Biochemist: The target is a DUF721 domain-containing protein from a Patescibacteria bacterium, possibly just one domain: MFEPISRIISKRADRFSFKREILAVEVCQIWPKIIARLFNKETVDYTKALSFRDGVLIVRVQSPALMQEFQIENENIIASLNREARKNIIQKIIYKM

The starting binder is a nanobody: QVQLQESGGGLVQAGDSLRLSCTTSGSTDRINSLGWFRQAPGEEREFGASIFSSGSTYYADSVKGRFTISRDNAKNTVYLQMNSLKAEDTAVYYCAASERLRATSLGEYGYWGQGTQVTVSS

Computed backbone of the complex, before any changes:
Amino acid sequence: MFEPISRIISKRADRFSFKREILAVEVCQIWPKIIARLFNKETVDYTKALSFRDGVLIVRVQSPALMQEFQIENENIIASLNREARKNIIQKIIYKM
Amino acid sequence: QVQLQESGGGLVQAGDSLRLSCTTSGSTDRINSLGWFRQAPGEEREFGASIFSSGSTYYADSVKGRFTISRDNAKNTVYLQMNSLKAEDTAVYYCAASERLRATSLGEYGYWGQGTQVTVSS
Repeated sequence: MFEPISRIISKRADRFSFKREILAVEVCQIWPKIIARLFNKETVDYTKALSFRDGVLIVRVQSPALMQEFQIENENIIASLNREARKNIIQKIIYKM
Repeated sequence: QVQLQESGGGLVQAGDSLRLSCTTSGSTDRINSLGWFRQAPGEEREFGASIFSSGSTYYADSVKGRFTISRDNAKNTVYLQMNSLKAEDTAVYYCAASERLRATSLGEYGYWGQGTQVTVSS
């Protein structure tokens, strides 16, 4: 099957973008599981994984006290997320109010 | 599956010191808190001390200043050093483990040893 170079490039870009979106969904789905394990189920309700891209996970945290706790435990949280993902893909977490 | 094995219990006199040991084995990669609890006859199991993966510790008021929890990661062992023992310290002492980062209460611990008896005579 023969295709123009522009169509081939477009198909590859679409698959790369689709794979990136699948990874982001998977990482964001791991977050509540890990928070329930490391903290408790109630804590999950004060957080939401918003996006994951280029090693950076963005999380909304609806409690200043909980944000402080997450900052203190940040390395342990990242390690637990990567262990669950079975690869070292989360490099950094940005916590937002 | 996490296995916990206590040792070092025994009969001592009031004022004595005693060191308990707890070896951990199995799938310990998810364990973030280790602790010691105790249960006197007819009483509920009560919290004594915790040590966290961060290295920090937490103690119940009844033992603070007299008991010290510590760990040796190379030996997969957590210790409870008990000084200035009193008759009211008589209990079965349990080692416990939790996946939670800062577990300090009974309900937060999901893995338990079988216990070691400590008896303090006056």

Where do they meet?

Structural biologist: At a helical patch including the target's R37, L38, F39, E73, N76 and R83. Numbering runs sequentially along each chain, without an antibody scheme. All the complexes are modeled, so both contacts and outcomes are predictions rather than measurements. Each trial alters the template, meaning the best design so far.

Biochemist: What does E99D do in the binder's CDR3 loop?

Structural biologist: It is predicted to weaken binding. E99 rests against the target's R37 and forms a salt bridge with it, while the variant has no reliable placement. Aspartate keeps the charge but is a carbon shorter, so reach probably matters. E99 stays.

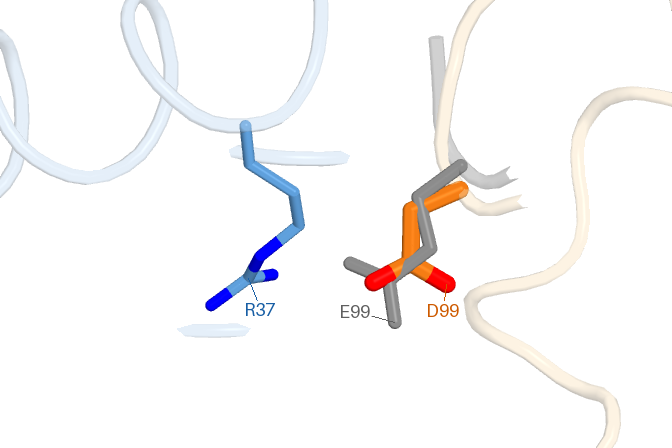
E99D beside target R37, with the old side chain gray, the new one orange and the target blue. Here and below, any dashes link polar atoms that lie close in one sampled model; the discussion ignores those that don't recur across predictions.

Biochemist: How about D29S and N32K in CDR1, with S53N in CDR2?

Structural biologist: That is a large predicted loss, and none is kept. D29 pairs with the target's R83, while N32 and S53 only graze its L38 and N76, respectively. The variant's position is uncertain. Losing a salt bridge or crowding in a lysine could hurt, but this trial cannot separate the swaps.

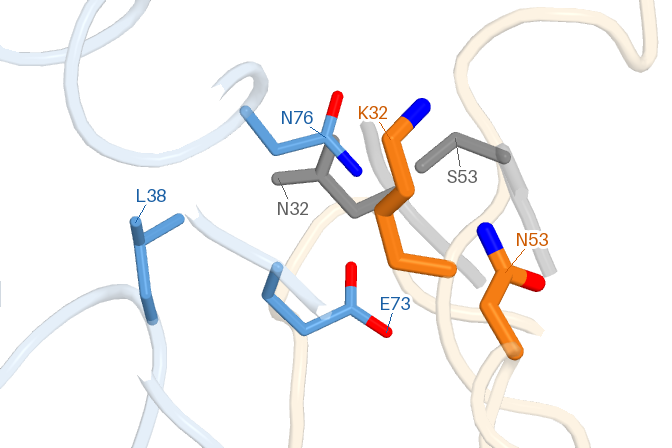
N32K and S53N near target L38, E73 and N76.

Biochemist: And L101A in CDR3?

Structural biologist: Predicted affinity falls, so leucine stays. L101 nestles against the target's L38, F39, E73 and N76, and its backbone hydrogen-bonds to that of L38. With alanine, no dependable complex emerges, plausibly because a methyl group covers too little of this partly hydrophobic patch.

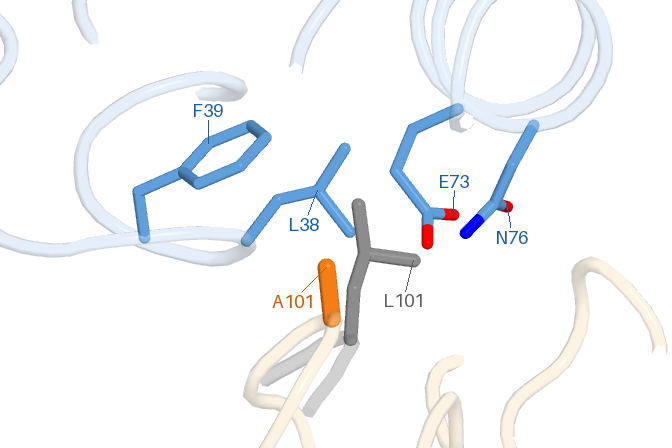
L101A with target L38, F39, E73 and N76.

Biochemist: What about S54H and S56R in CDR2, together with L101F?

Structural biologist: They bring a large predicted gain and form the new template. Neither serine has a lasting contact, whereas H54 lies against the target's I72 and hydrogen-bonds to its backbone and to E73. R56 makes a salt bridge with target E69. F101 keeps leucine's contacts and also reaches target I77.

Elsewhere, binder S53 gains a hydrogen bond to target E73, and binder R102 a salt bridge to E69. Binder R30 lets go of target R37 and E84, and binder R100 of target N40. Fuller packing and better charge pairing probably outweigh those losses, though no single swap can take the credit.

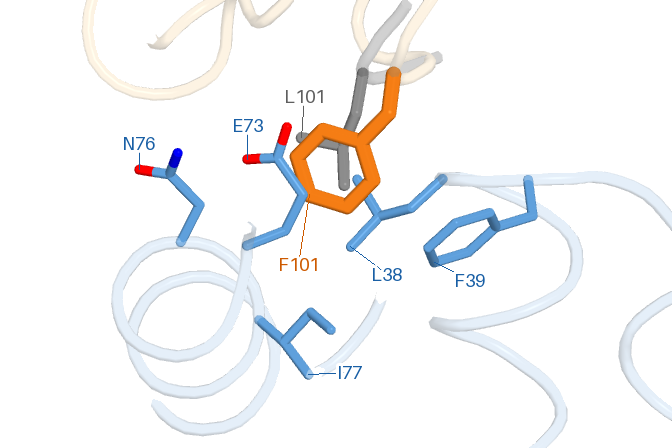
L101F among target L38, F39, E73, N76 and I77.

Biochemist: From there, what happens with S53T, R100I and R102Y?

Structural biologist: Predicted affinity falls steeply, and the template stands. S53 hydrogen-bonds to the target's E73 and N76, R100 leans on its L38, and R102 pairs with its E69. The variant cannot be placed reliably. Tyrosine cannot replace that salt bridge, and the branched threonine and isoleucine may also fit poorly.

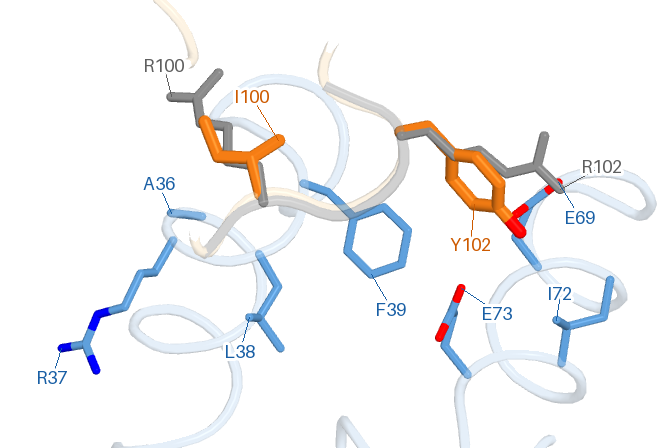
R102Y and R100I overlaid on the earlier pose, near target L38, F39, E69 and E73.

Biochemist: And S53N by itself?

Structural biologist: It is predicted to be helpful and joins the template. N53 keeps the hydrogen bond to target E73 but not to N76, and binder H54 loses its own bond to E73. These contacts don't explain the gain. It does suggest that the earlier loss involving S53N owes more to D29S or N32K, although the template differs.

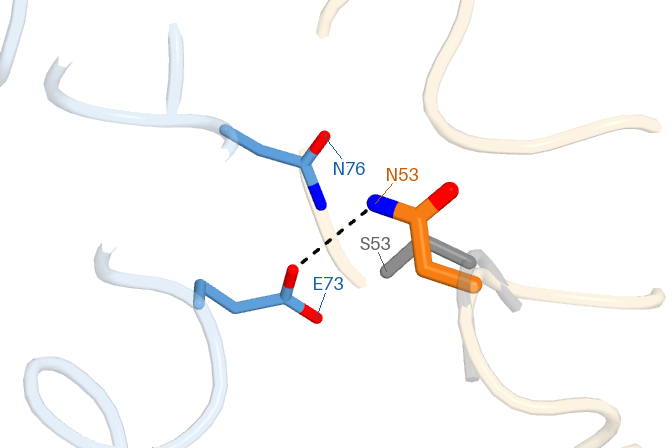
S53N beside target E73 and N76.

Biochemist: What do D29L, N32S and R100F do together?

Structural biologist: They are predicted to be very harmful and are dropped. In the template, D29 pairs with target R83, N32 brushes target L38 and N76, and R100 touches L38 while hydrogen-bonding to the backbone of F39. No convincing arrangement emerges for the variant, perhaps because leucine and phenylalanine side chains cannot supply those polar links.

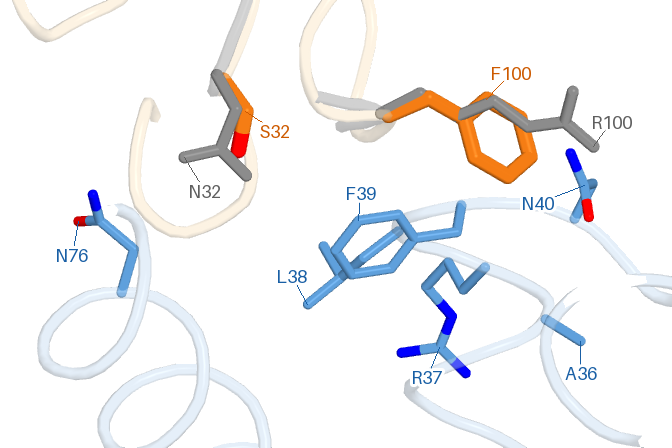
R100F and N32S overlaid on the earlier pose, near target L38, F39 and N76.

Biochemist: How do R56K, R100K and F101Y fare?

Structural biologist: They are predicted to weaken binding greatly, so the template holds. R56 only skims target E69 and I72 here, and K56 has no stable contact. K100 hydrogen-bonds to the target backbone at A36, R37 and F39. Y101 hydrogen-bonds to target N76 but loses I77.

Binder N32 and H54 gain hydrogen bonds to target N76 and E73, respectively, while N53 loses its bond to E73, and H54 its bond to I72. The tyrosine hydroxyl may unsettle the packing, though it isn't tested alone. New hydrogen bonds evidently don't guarantee a predicted gain.

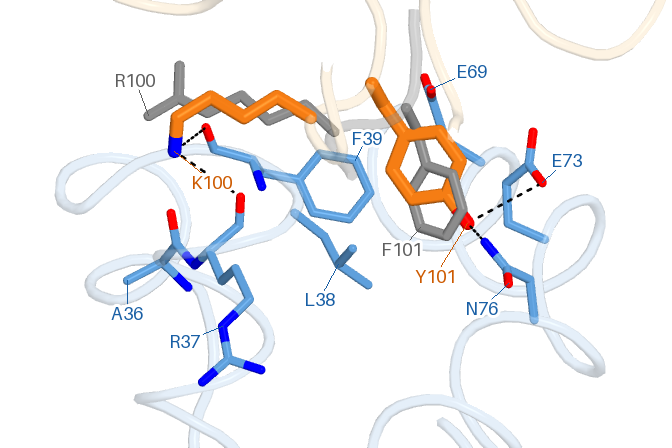
F101Y and R100K with target A36, R37, L38, F39, E73 and N76.

Biochemist: What about G107S in CDR3?

Structural biologist: It is predicted to be harmless, with essentially no change, and the template stays as it is. Neither residue makes lasting contact with the target, which probably explains the tolerance.

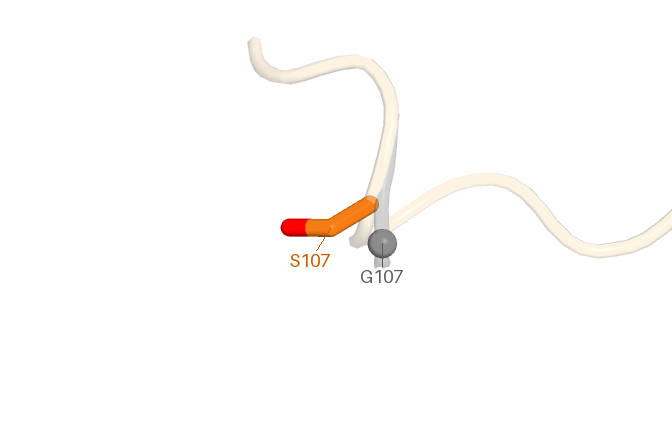
G107S, with no target residue close enough to draw.

Biochemist: Suppose G107S comes with R30K and R100N?

Structural biologist: Predicted affinity rises, and all three enter the template. R30 sits against the target's R83 with their positive charges close together; K30 keeps the contact without that close approach. N100 retains the hydrogen bond to the backbone of target F39 but gives up packing against L38. Reduced repulsion is a plausible reason, though only G107S has been isolated, and it makes little difference alone.

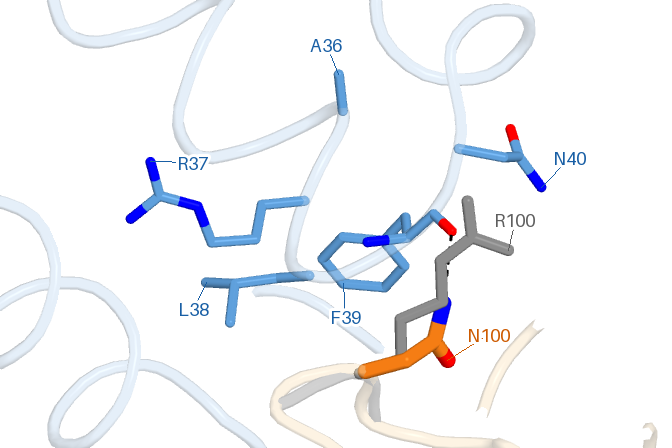
R100N alongside target A36, R37, L38, F39 and N40.

Biochemist: Then K30R, N100A and R102K?

Structural biologist: A predicted loss, so none carries forward. R30 again approaches a positive charge, this time target R37. A100 loses the hydrogen bond to target F39 and only grazes R37 and L38. Where R102 bridges to both E69 and E73 on the target, K102 reaches just E69. Any of these could contribute.

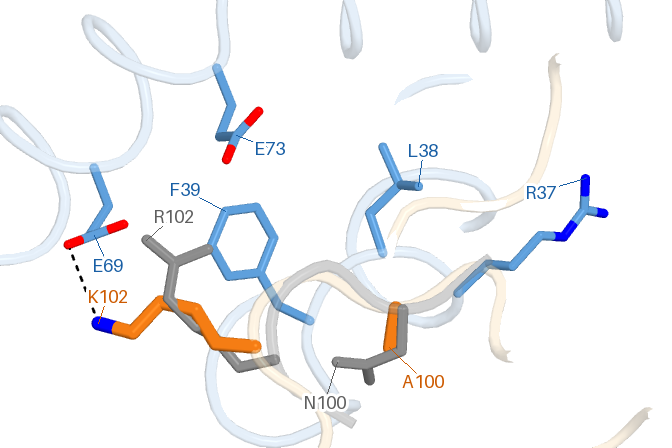
N100A and R102K with target R37, L38, F39, E69 and E73.

Biochemist: What comes of E99Q, F101V and R102Y?

Structural biologist: Predicted affinity falls sharply, and the template is retained. The binder sits differently: Q99 has no steady partner, V101 lies against target E42 and Y46, and Y102 meets target A65 and L66, with a backbone hydrogen bond to S63. Removing both charges and the phenyl ring probably leaves too little to hold the original arrangement.

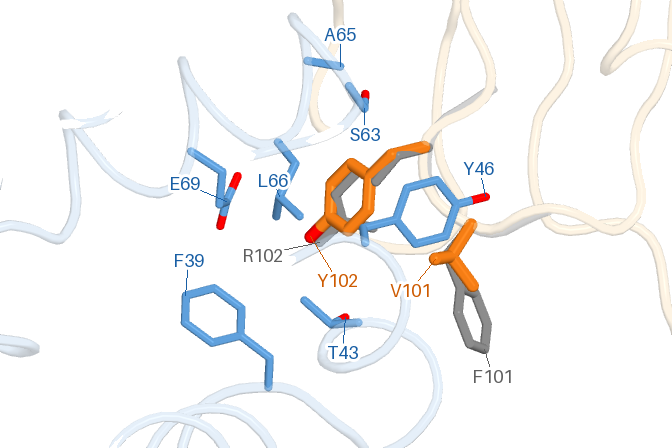
F101V and R102Y near target Y46, S63, A65 and L66, with the old binder overlaid on the new pose.

Biochemist: And R102N alone?

Structural biologist: It is predicted to be very harmful, so arginine stays. Its salt bridges to target E69 and E73 give way to glancing contact with F39 and E69, and binder R56 loses its bridge to E69 too. This acidic patch appears to need a long, positive side chain, and arginine's broad tip can span both glutamates.

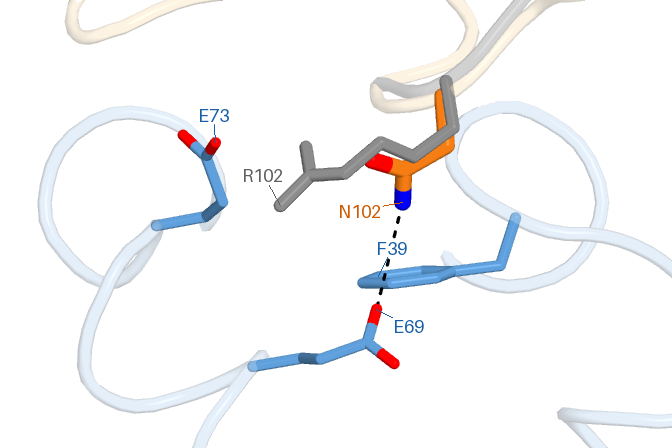
R102N beside target F39, E69 and E73.

Biochemist: What does N32K do on its own?

Structural biologist: It gives a large predicted loss and is discarded. N32 makes only faint contact with target L38 and N76, yet with lysine the binder has no trustworthy placement. There may be no room for a long, charged side chain at this edge. That could also account for the earlier loss involving N32K.

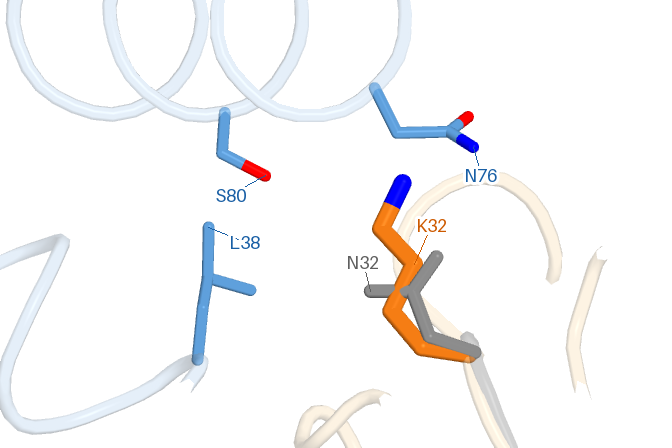
N32K overlaid on the earlier pose, near target L38, N76 and S80.

Biochemist: How about H54S, N100L and F101L?

Structural biologist: They are predicted to weaken binding greatly, and the template is unchanged. H54 holds target I72, N100 bonds to the backbone of target F39, and F101 reaches target I77. The variant's contacts are uncertain, but in the starting design S54 and L101 miss I72 and I77, so reverting probably surrenders that packing. N100L may add to the cost.

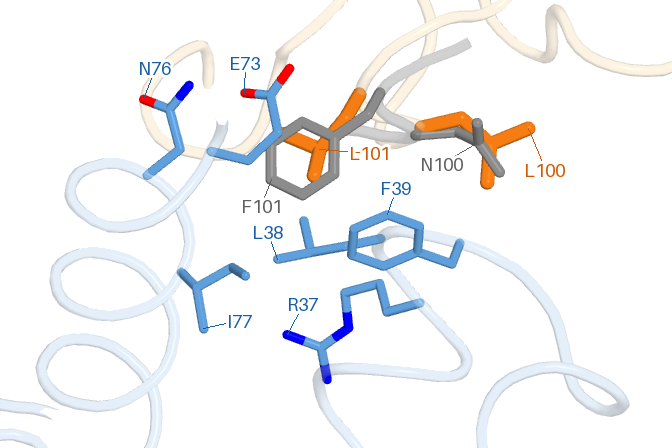
F101L and N100L with target L38, F39, E73, N76 and I77.

Biochemist: And N53Q, N100Y and F101R?

Structural biologist: Predicted affinity falls a long way, and none is adopted. With no credible arrangement for the variant, the fate of the hydrogen bonds from N53 and N100 to target E73 and F39 is unknown. R101 would push a charge against target L38, F39 and I77, a likely penalty, though the other swaps also add bulk.

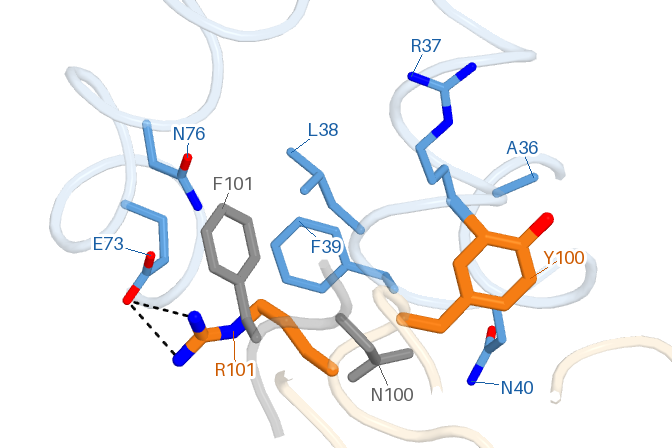
F101R and N100Y near target L38, F39, E73 and N76.

Biochemist: What about F101E?

Structural biologist: It is predicted to be very harmful, and phenylalanine stays. The ring fits among target L38, F39, E73, N76 and I77, whereas the glutamate variant finds no reliable position. It would probably bury a negative charge among hydrophobic residues and face repulsion from E73.

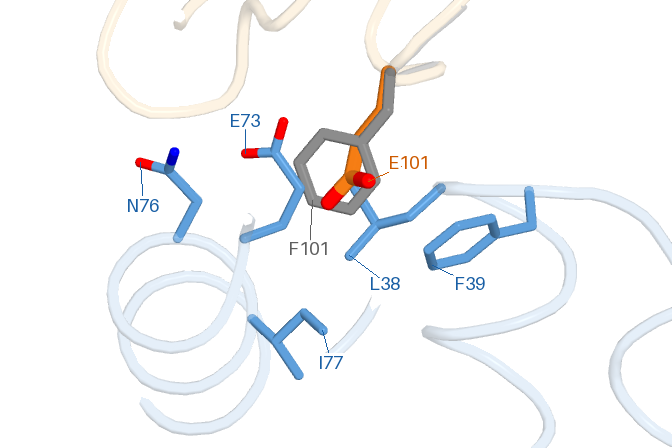
F101E overlaid on the earlier pose, among target L38, F39, E73, N76 and I77.

Biochemist: Which design comes out best overall?

Structural biologist: The one carrying R30K, S53N, S54H, S56R, R100N, L101F and G107S. It shows a large predicted gain over the start, with a confidently modeled interface: QVQLQESGGGLVQAGDSLRLSCTTSGSTDKINSLGWFRQAPGEEREFGASIFNHGRTYYADSVKGRFTISRDNAKNTVYLQMNSLKAEDTAVYYCAASENFRATSLSEYGYWGQGTQVTVSS

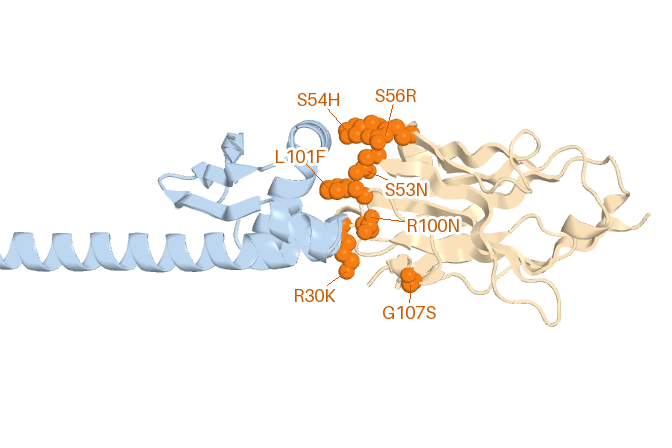
The final complex, with the target pale blue, the binder pale orange and side chains that differ from the start as orange spheres.

Biochemist: So what does this target want from a binder?

Structural biologist: The predictions favor a hydrophobic ring at binder position 101, filling the patch around target L38, F39 and I77 while its backbone bonds to L38. Beside it they favor R102, spanning target E69 and E73, and E99, long enough to reach target R37. Single swaps support all three positions, as well as N53 facing target E73.

The supporting positions are tested only in combination. Binder H54 meets target I72, R56 pairs with target E69, N100 bonds to the backbone of target F39, and D29 and K30 engage target R83. Position 107 accepts glycine or serine.

The predictions argue against small or charged residues at 101, shortening E99, removing the charge at 102 and putting lysine at 32. Less certainly, they disfavor hydrophobic residues at 100 and an arginine at 30, close to the target's own arginines.